The target was the antitoxin component of a Parabacteroides toxin-antitoxin system.

Target sequence: MQFIFKDQITDKLLFVIQRFELALKRTSDVADCDDLLRTPEGVDLFDATCMRIQTIGETLKQIDTETKEKLLVYYPGIPWRKIFAMRNIISHEYLSVDPEIITDIVKHNLSPLLVVLYRIQDDLNAGKHDAIFG

Starting minibinder sequence: PRIEDLTNSELRELFRRLRAAGAPPMLEAIIDTFEDDPDFLPDDAPPPEGQESDGQFFLELTQPFLPPSRVEAVRAVAAEI

Predicted complex (target, then binder):
């Protein structure tokens, strides 16, 4: 049986939150997928956003795995299985990813998830889930 | 049968048929993701209470990544199972 180290989990969560905040900040002016296609600056933003979404999803999966699937289950309003599946698909077929999908993610999906990530951070800092850690 | 009504054994048969027909790279990635998911069980037990079927979940994963005509082609293959 492996020990689960709380400080490693909180460090990963802080990393995810910081990448979330950056992705939202950088995409705040994206109105539609053409903003990610028309110009070299838009294409750069598309590439960076795809990388950030993949990194966020990968790190969230690491948190889930390293907590033995015992932490994220307390937050069932978030479709974790779907988030992990979508990240995996995007990482396998990056060149085929439709900018409309990325636009939809940044406009509709990131903010609600970020709110829950802040709640997880606050709960961990308050000791709510300390029974998970050893 | 509808994709959302397929058992997990029938879903695996669907994946086999789609690969044999030459699934495009995006569909192949979706299938690979599904087959590697530890929650996609080998038996045909009904989904846990309150969970969608794996067929419904697979369908939901195709919709943001595939054009509607491709999703309908996948449904047509499923209908023959």
């Amino acid at each position: 049986m492996q020990f689960i180290f709380k400080d490693q989990i909180t460090d990963k969560l802080l990393f995810v939150i910081q990448r979330f905040e950056l992705a939202l900040k950088r995409t705040s002016d994206v109105a539609d997928c053409d903003d990610l296609l028309r110009t070299p600056e838009g294409v750069d933003l598309f590439d960076a956003t795809c990388m950030r979404i993949q990194t966020i999803g990968e790190t969230l999966k690491q948190i889930d795995t390293e907590t033995k699937e015992k932490l994220l289950v307390y937050y069932p309003g978030i479709p974790w299985r779907k988030i992990f599946a979508m990240r995996n698909i995007i990482s396998h077929e990056y060149l085929s990813v439709d900018p409309e999908i990325i636009t939809d993610i940044v406009k509709h999906n990131l903010s609600p998830l970020l709110v829950v990530l802040y709640r997880i951070q606050d709960d961990l800092n308050a000791g709510k889930h300390d029974a998970i850690f050893g | 049968p509808r994709i959302e009504d397929l058992t997990n054994s029938e879903l695996r048969e669907l994946f086999r048929r789609l690969r044999a027909a030459g699934a495009p790279p995006m569909l192949e990635a979706i299938i690979d993701t599904f087959e590697d998911d530890p929650d996609f069980l080998p038996d045909d037990a009904p989904p846990p209470e309150g969970q969608e079927s794996d067929g419904q979940f697979f369908l939901e994963l195709t919709q943001p990544f595939l054009p509607p005509s491709r999703v309908e082609a996948v449904r047509a293959v499923a209908a023959e199972i």

All structures and effects on binding were computed rather than measured, and should be read as plausible estimates.

## Mutant 1

The first mutant was I30→M/F57→W/F65→Y. In the starting binder, I30 lay against target I89, F57 against target R81 and K82, and F65 against target M86, I89, I90 and I101. For binding, the mutations were predicted to be strongly detrimental. No reliable binding geometry emerged. The tyrosine hydroxyl may have suited that nonpolar patch poorly, although its effect was not isolated.

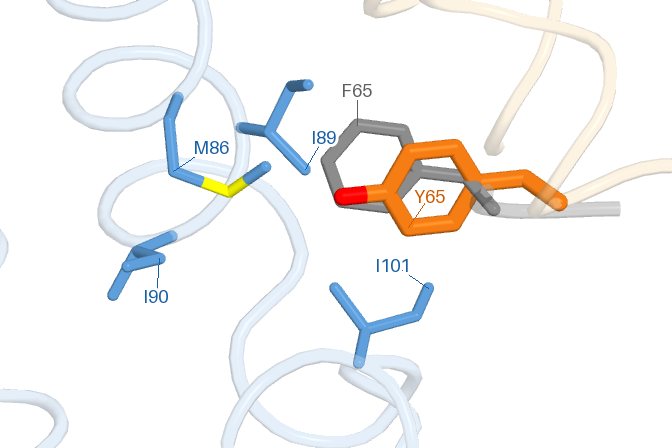
Binder F65→Y beside target M86, I89, I90 and I101, with the old side chain gray, the new one orange and target residues blue. Throughout, dashed lines are the polar contacts of just the one model drawn; some don't hold up in repeat predictions, and the text doesn't count them.

## Mutant 2

In A29→S/F34→N/L61→H, the binder's alanine had touched target E93, its phenylalanine had grazed R81, and its leucine had covered A85 and I89. Predicted engagement with the target faded sharply. The binder could not be placed with confidence, perhaps because a polar histidine was a poor partner for two aliphatic side chains.

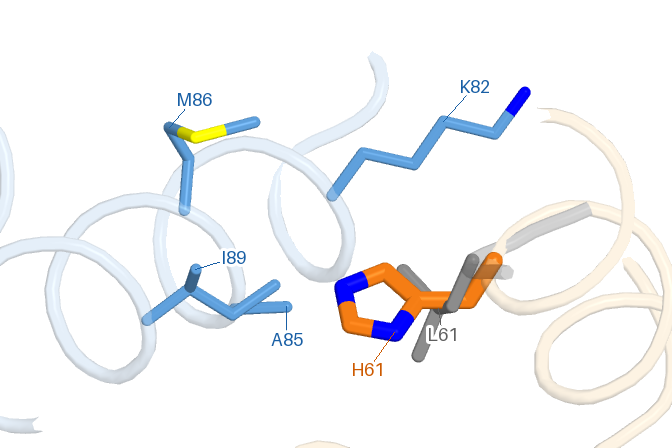
Binder L61→H beside target K82, A85, M86 and I89.

## Mutant 3

A29→R/T33→D/F65→V changed the alanine beside target E93, the phenylalanine on the nonpolar patch, and a threonine that touched target A85 and I89 and hydrogen-bonded to N88. Predicted binding afterward was greatly reduced. The complex was poorly defined; valine may have been too short to replace the aromatic ring.

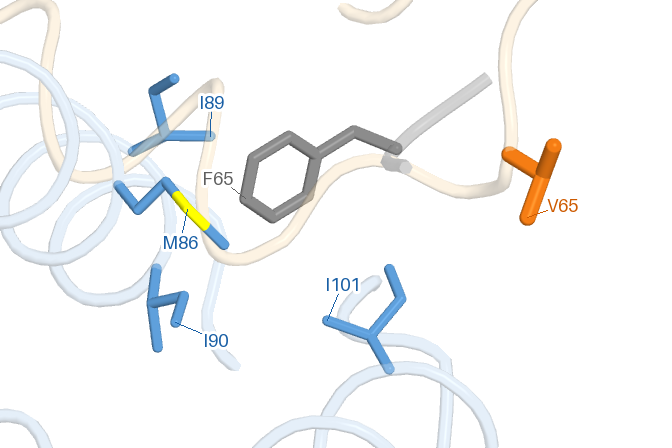
Binder F65→V, laid onto the parent's pose, with target M86, I89, I90 and I101.

## Mutant 4

Next came A29→H/D37→Y/L61→M/P64→L. Binder A29 had met target E93, and binder L61 target A85 and I89; the aspartate had formed a salt bridge with target R81, and the proline had brushed I101. The set was computed to be highly detrimental to binding. No dependable arrangement was found. Tyrosine could not supply the aspartate's charge, one of several possible costs.

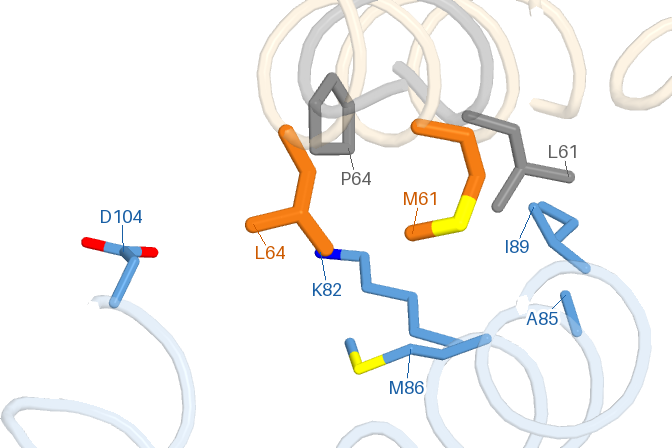
Binder L61→M/P64→L near target A85, M86, I89 and D104.

## Mutant 5

I30→V/F34→L/D37→S/F65→S altered the binder's contact with target I89, its glancing contact and salt bridge with R81, and its ring on the nonpolar patch. This variant's modelled engagement fell steeply. Its position was uncertain, but every replacement was smaller, suggesting that too little hydrophobic surface remained.

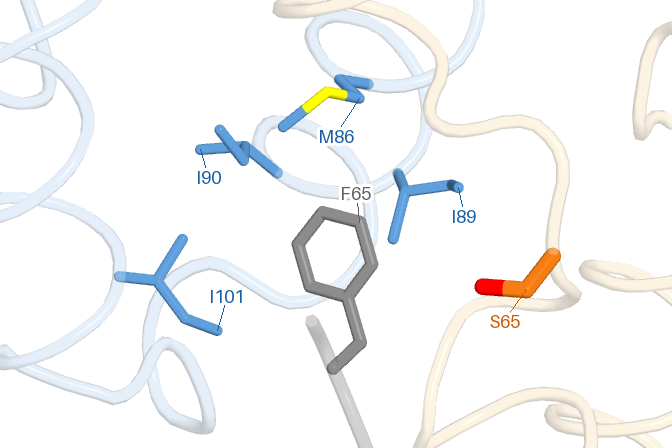
Binder F65→S, superimposed on the parent's pose, with target M86, I89, I90 and I101.

## Mutant 6

F34→V/F57→Y/L61→Q/F65→Y replaced a residue at the fringe of target R81 and a row on binder helix 3 that had faced target R81 and K82, A85 and I89, and the nonpolar patch. Binding was predicted to be much reduced. No convincing complex resulted, possibly because the helix 3 mutations all added polar groups to a hydrophobic face.

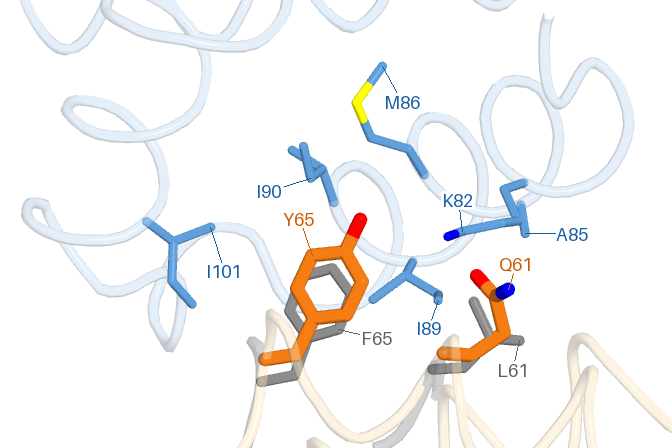
Binder L61→Q/F65→Y with target A85, M86, I89, I90 and I101.

## Mutant 7

D39→R/F40→L/D54→E/F57→I surrounded target R81, which had rested against binder D39 and F57, grazed F40 and formed a salt bridge with D54. For predicted binding, the combination was severely detrimental. New contacts could not be assigned, although an arginine at binder position 39 might have repelled the target's arginine.

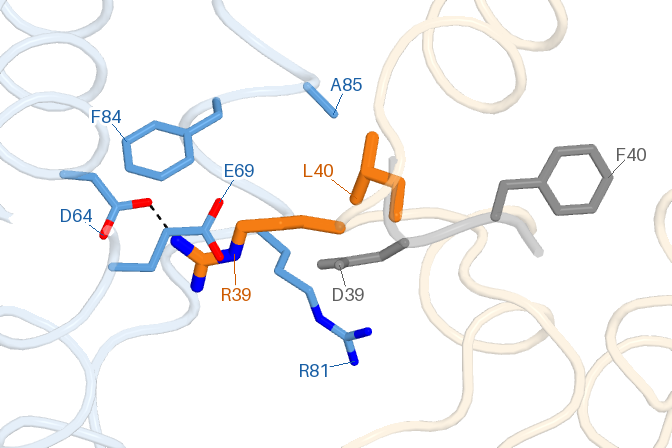
Binder D39→R/F40→L near target E69, R81, F84 and A85.

## Mutant 8

In I30→V/F40→M/F65→Y, the original binder residues had respectively touched target I89, skimmed R81 and covered the nonpolar patch. Predicted engagement faded, though less than in the earlier mutants. The binding geometry remained unsettled. A shorter side chain beside target I89 and a hydroxyl on the patch were both plausible costs.

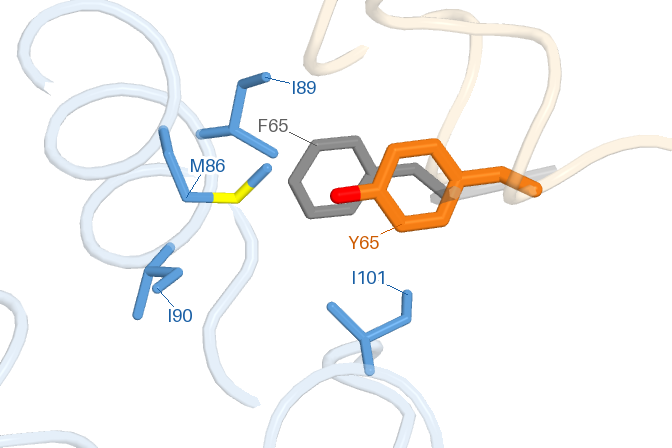
Binder F65→Y against target M86, I89, I90 and I101.

## Mutant 9

P25→E/A29→F/P47→D replaced a proline at the edge of target E93, the alanine against that glutamate, and a loop proline with no lasting target contact. Computed binding was greatly reduced. The binder found no reliable placement. Charge repulsion or crowding near target E93 could have contributed, as could the loss of backbone restraint from the prolines.

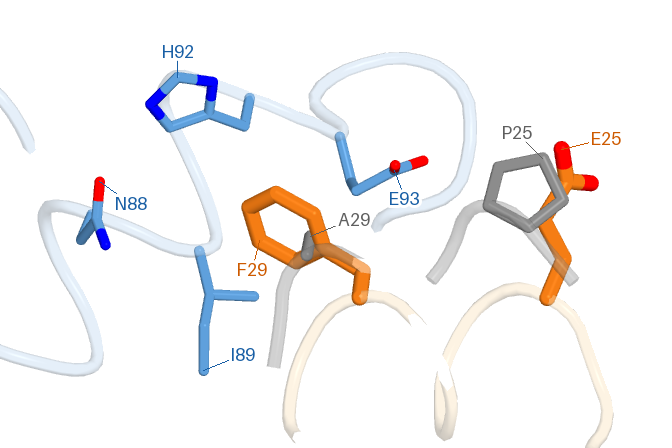
Binder P25→E/A29→F with target N88, I89, H92 and E93.

## Mutant 10

P25→H/D37→E/D39→Q/L61→Q changed the proline near target E93, the loop aspartates that met target R81, and the leucine over target A85 and I89. The mutations were predicted to be very detrimental to binding. With no trustworthy complex, the cause was unclear, but glutamine again put an amide opposite nonpolar target side chains.

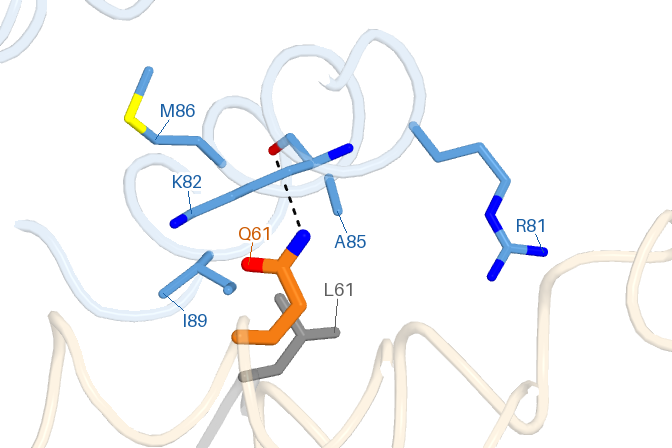
Binder L61→Q near target K82, A85, M86 and I89.

## Mutant 11

R2→K/M26→L/A29→V/P64→F was also made from the starting binder. Its R2 had no steady target contact, its M26 lay against target E93 and S96, its A29 met E93, and its P64 only just reached I101. The variant's predicted engagement intensified, and it became the parent.

Binder L26 kept the methionine's partners, V29 extended to target I89 and H92, and K2 stayed off the interface. Binder F64 now lay across target M86, I101 and I105. This wider hydrophobic coverage plausibly outweighed some packing lost at binder T33 and L61, although no mutation was tested alone.

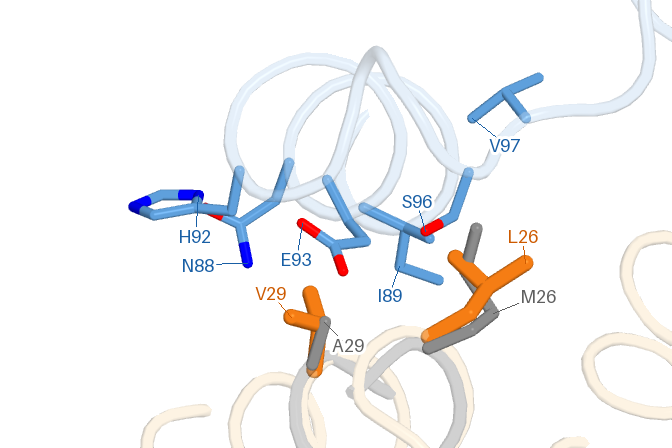
Binder M26→L/A29→V with target I89, H92, E93 and S96.

## Mutant 12

L26→I/L61→Y/F64→P changed the leucine beside target E93 and S96, the leucine on I89, and the new ring on M86, I101 and I105. Predicted binding was far below the parent's. No clear binding mode survived. Restoring proline presumably gave up the added hydrophobic coverage, and tyrosine may have fitted poorly at binder position 61.

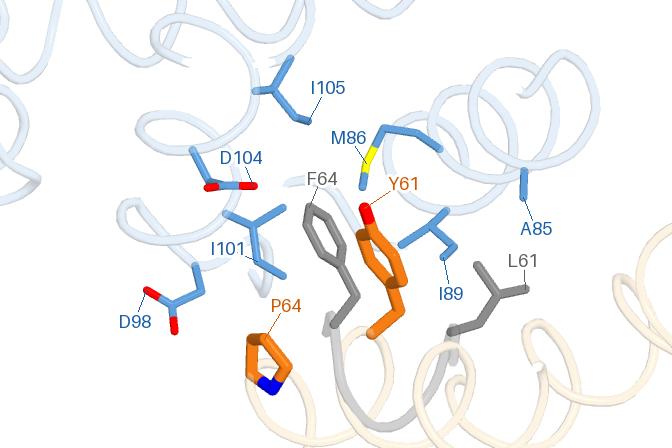
Binder L61→Y/F64→P with target M86, I89, I101 and I105.

## Mutant 13

In D54→N/R75→K/V77→I, only the aspartate had a steady target partner, forming a salt bridge with R81; the other sites lay on binder helix 4. For binding, the set was predicted to be detrimental. Binder N54 made a hydrogen bond in place of the salt bridge, and D39 lost contact with target R81, while binder F57 and L61 gained contact with target A85. Weaker charge pairing was a possible cause, though the helix 4 mutations could have acted indirectly.

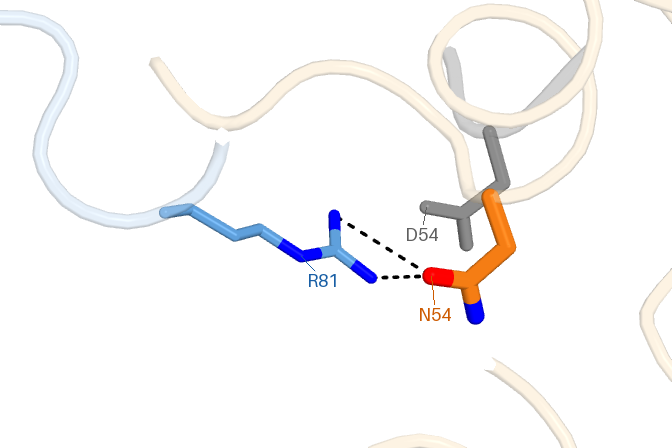
Binder D54→N beside target R81.

## Mutant 14

D37→Q/L61→Y/F65→L replaced another salt-bridge partner of target R81, the leucine on I89, and the ring on M86, I89, I90 and I101. Modelled engagement faded markedly. The binder's placement was unreliable. The result suggested that hydrophobicity alone might not suffice at binder position 65, but the lost charge and added tyrosine were equally open to blame.

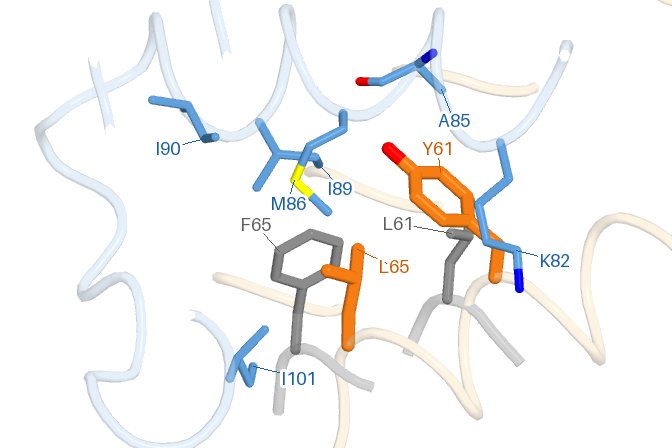
Binder L61→Y/F65→L with target A85, M86, I89, I90 and I101.

## Mutant 15

Before V29→L/E52→D/F57→T/F65→W, the binder's valine had touched target I89, H92 and E93, and its loop glutamate had no steady partner. Its phenylalanines had faced target R81 and K82 and the nonpolar patch, respectively. Binding after these mutations was predicted to be reduced.

The binder shifted on the target. Its L29 met target N88, I89, Y94 and I101, its W65 met M86, I89, I105 and N109, and its D52 and T57 both touched K82, the former through a salt bridge. Binder L26, I30 and T33 lost their respective contacts with target S96, I89 and A85. The larger side chains may have displaced helix 2, creating new contacts at the expense of better ones.

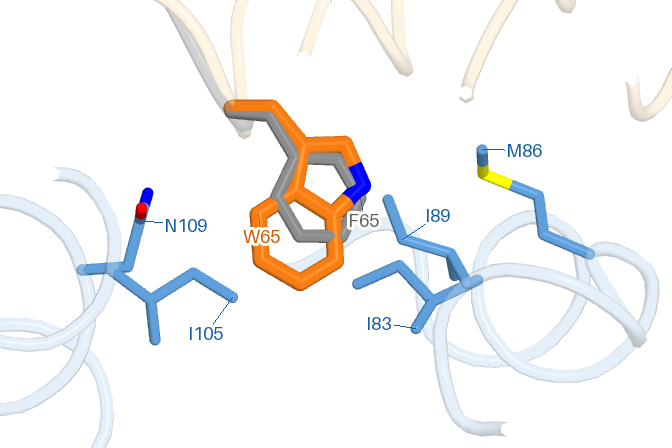
Binder F65→W, with the parent laid onto the new pose, near target M86, I89, I105 and N109.

## Mutant 16

V29→A/T33→D/D54→N/R70→D changed the valine on target I89, H92 and E93, the threonine at A85 and N88, the aspartate paired with R81, and a helix 4 arginine outside the interface. For predicted binding, the combination was roughly neutral, and the parent was retained.

Binder A29 touched only target E93, and binder D33 preserved the A85 contact and the hydrogen bond to N88. Target R81 hydrogen-bonded to binder N54 but lost its salt bridge with D37 and its contact with D39. Weaker charge pairing thus seemed tolerable in some settings, perhaps offset here by the other mutations or by binder F57 and L61 reaching target A85.

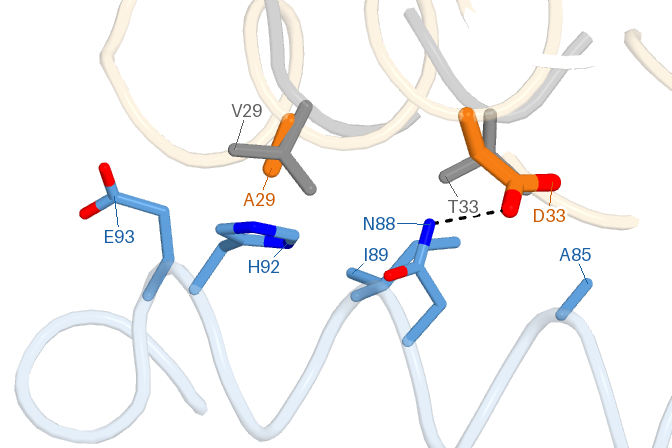
Binder V29→A/T33→D with target A85, N88, I89, H92 and E93.

## Mutant 17

V29→A/F34→V/T62→I again shortened the valine on target I89, H92 and E93, and changed residues on binder helices 2 and 3 that had no steady target contact in the parent. Predicted engagement intensified greatly, and this mutant became the parent.

Binder A29 kept only target E93, and neither V34 nor I62 made steady contact. Elsewhere, binder T33, D37 and F57 gained packing against target I89, R81 and A85, respectively. Contacts at the mutated sites did not explain the gain; V34 and I62 may have adjusted how the binder's helices sat together.

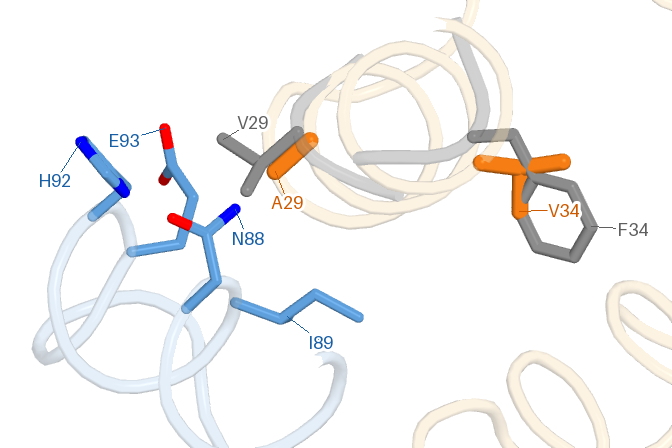
Binder V29→A/F34→V with target N88, I89, H92 and E93.

## Mutant 18

In E28→Q/F57→L/F64→L/A73→E, the first and last sites lay outside the interface. Binder F57 had covered target R81, K82 and A85, and binder F64 target M86, I101 and I105. Computed binding was reduced. Binder L57 no longer reached target A85, and L64 retained only M86. Target K82 also lost a salt bridge with binder E52 and contact with E60. The leucines apparently lacked the reach of the rings.

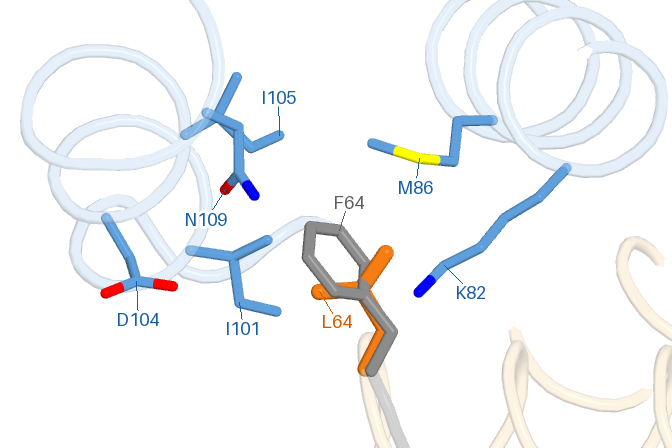
Binder F64→L near target M86, I101 and I105.

## Mutant 19

I30→L/F40→W/Q51→M/D54→E changed the isoleucine on target I89, loop residues that grazed R81, and the helix 3 aspartate paired with it. The set was predicted to be strongly detrimental to binding. Binder L30, W40 and E54 kept their predecessors' contacts, while M51 had none. However, binder L61 lost target I89, E52 lost its salt bridge to target K82, and D37 packed less against target R81. Changes in shape may have disturbed neighbouring interactions, though the contacts only partly explained so large a decline.

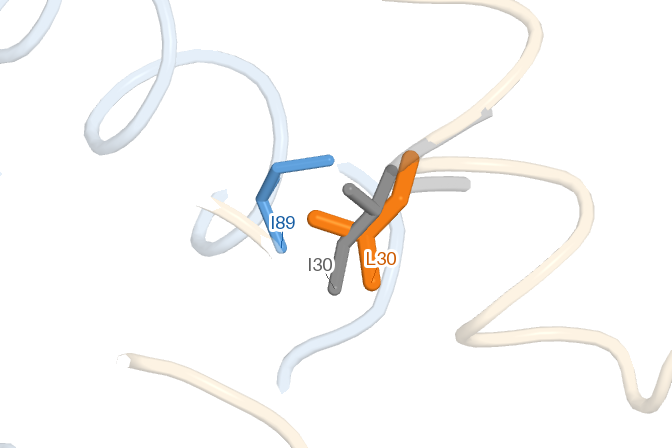
Binder I30→L beside target I89.

## The resulting design

The best design was mutant 17, predicted to bind far better than the starting binder. It carried R2→K/M26→L/F34→V/T62→I/P64→F, with position 29 returned to alanine.

Final sequence: PKIEDLTNSELRELFRRLRAAGAPPLLEAIIDTVEDDPDFLPDDAPPPEGQESDGQFFLELIQFFLPPSRVEAVRAVAAEI

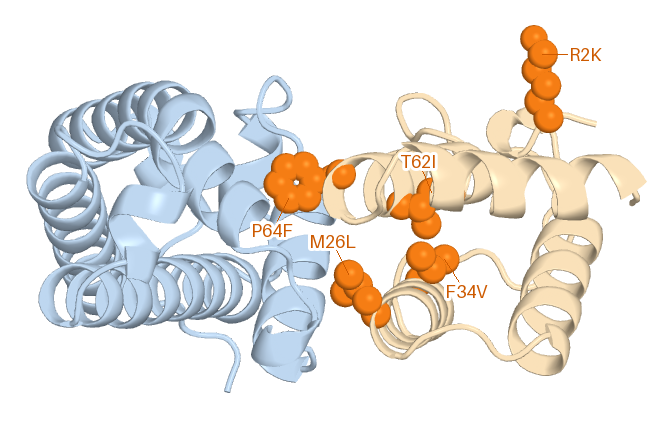
The final complex, with the target pale blue, the binder pale orange and side chains that differ from the start as orange spheres.

The predictions favored a hydrophobic binder face built from phenylalanines at 57, 64 and 65, leucine at 61 and isoleucine at 30. Binder F64 covered target M86, I101 and I105; F65 covered target M86, I89, I90 and V97; I30 and L61 converged on target I89; and F57 lay along target R81, K82 and A85. Acidic residues bordered this face, with binder D37 and D54 pairing with target R81, and binder E52 and E60 with target K82.

On binder helix 2, the favored designs had leucine at 26 and a small residue at 29 beside target E93, with a hydrogen-bonding side chain at 33 for target N88. Binder V34 and I62 accompanied the largest gain without steadily touching the target. Because mutations always came in groups, each preference remained an inference. On that evidence, the predictions favored avoiding polar groups at binder positions 61 and 65, bulky residues at 29, positive charge near target R81, and any replacement of the phenylalanines at 57, 64 and 65.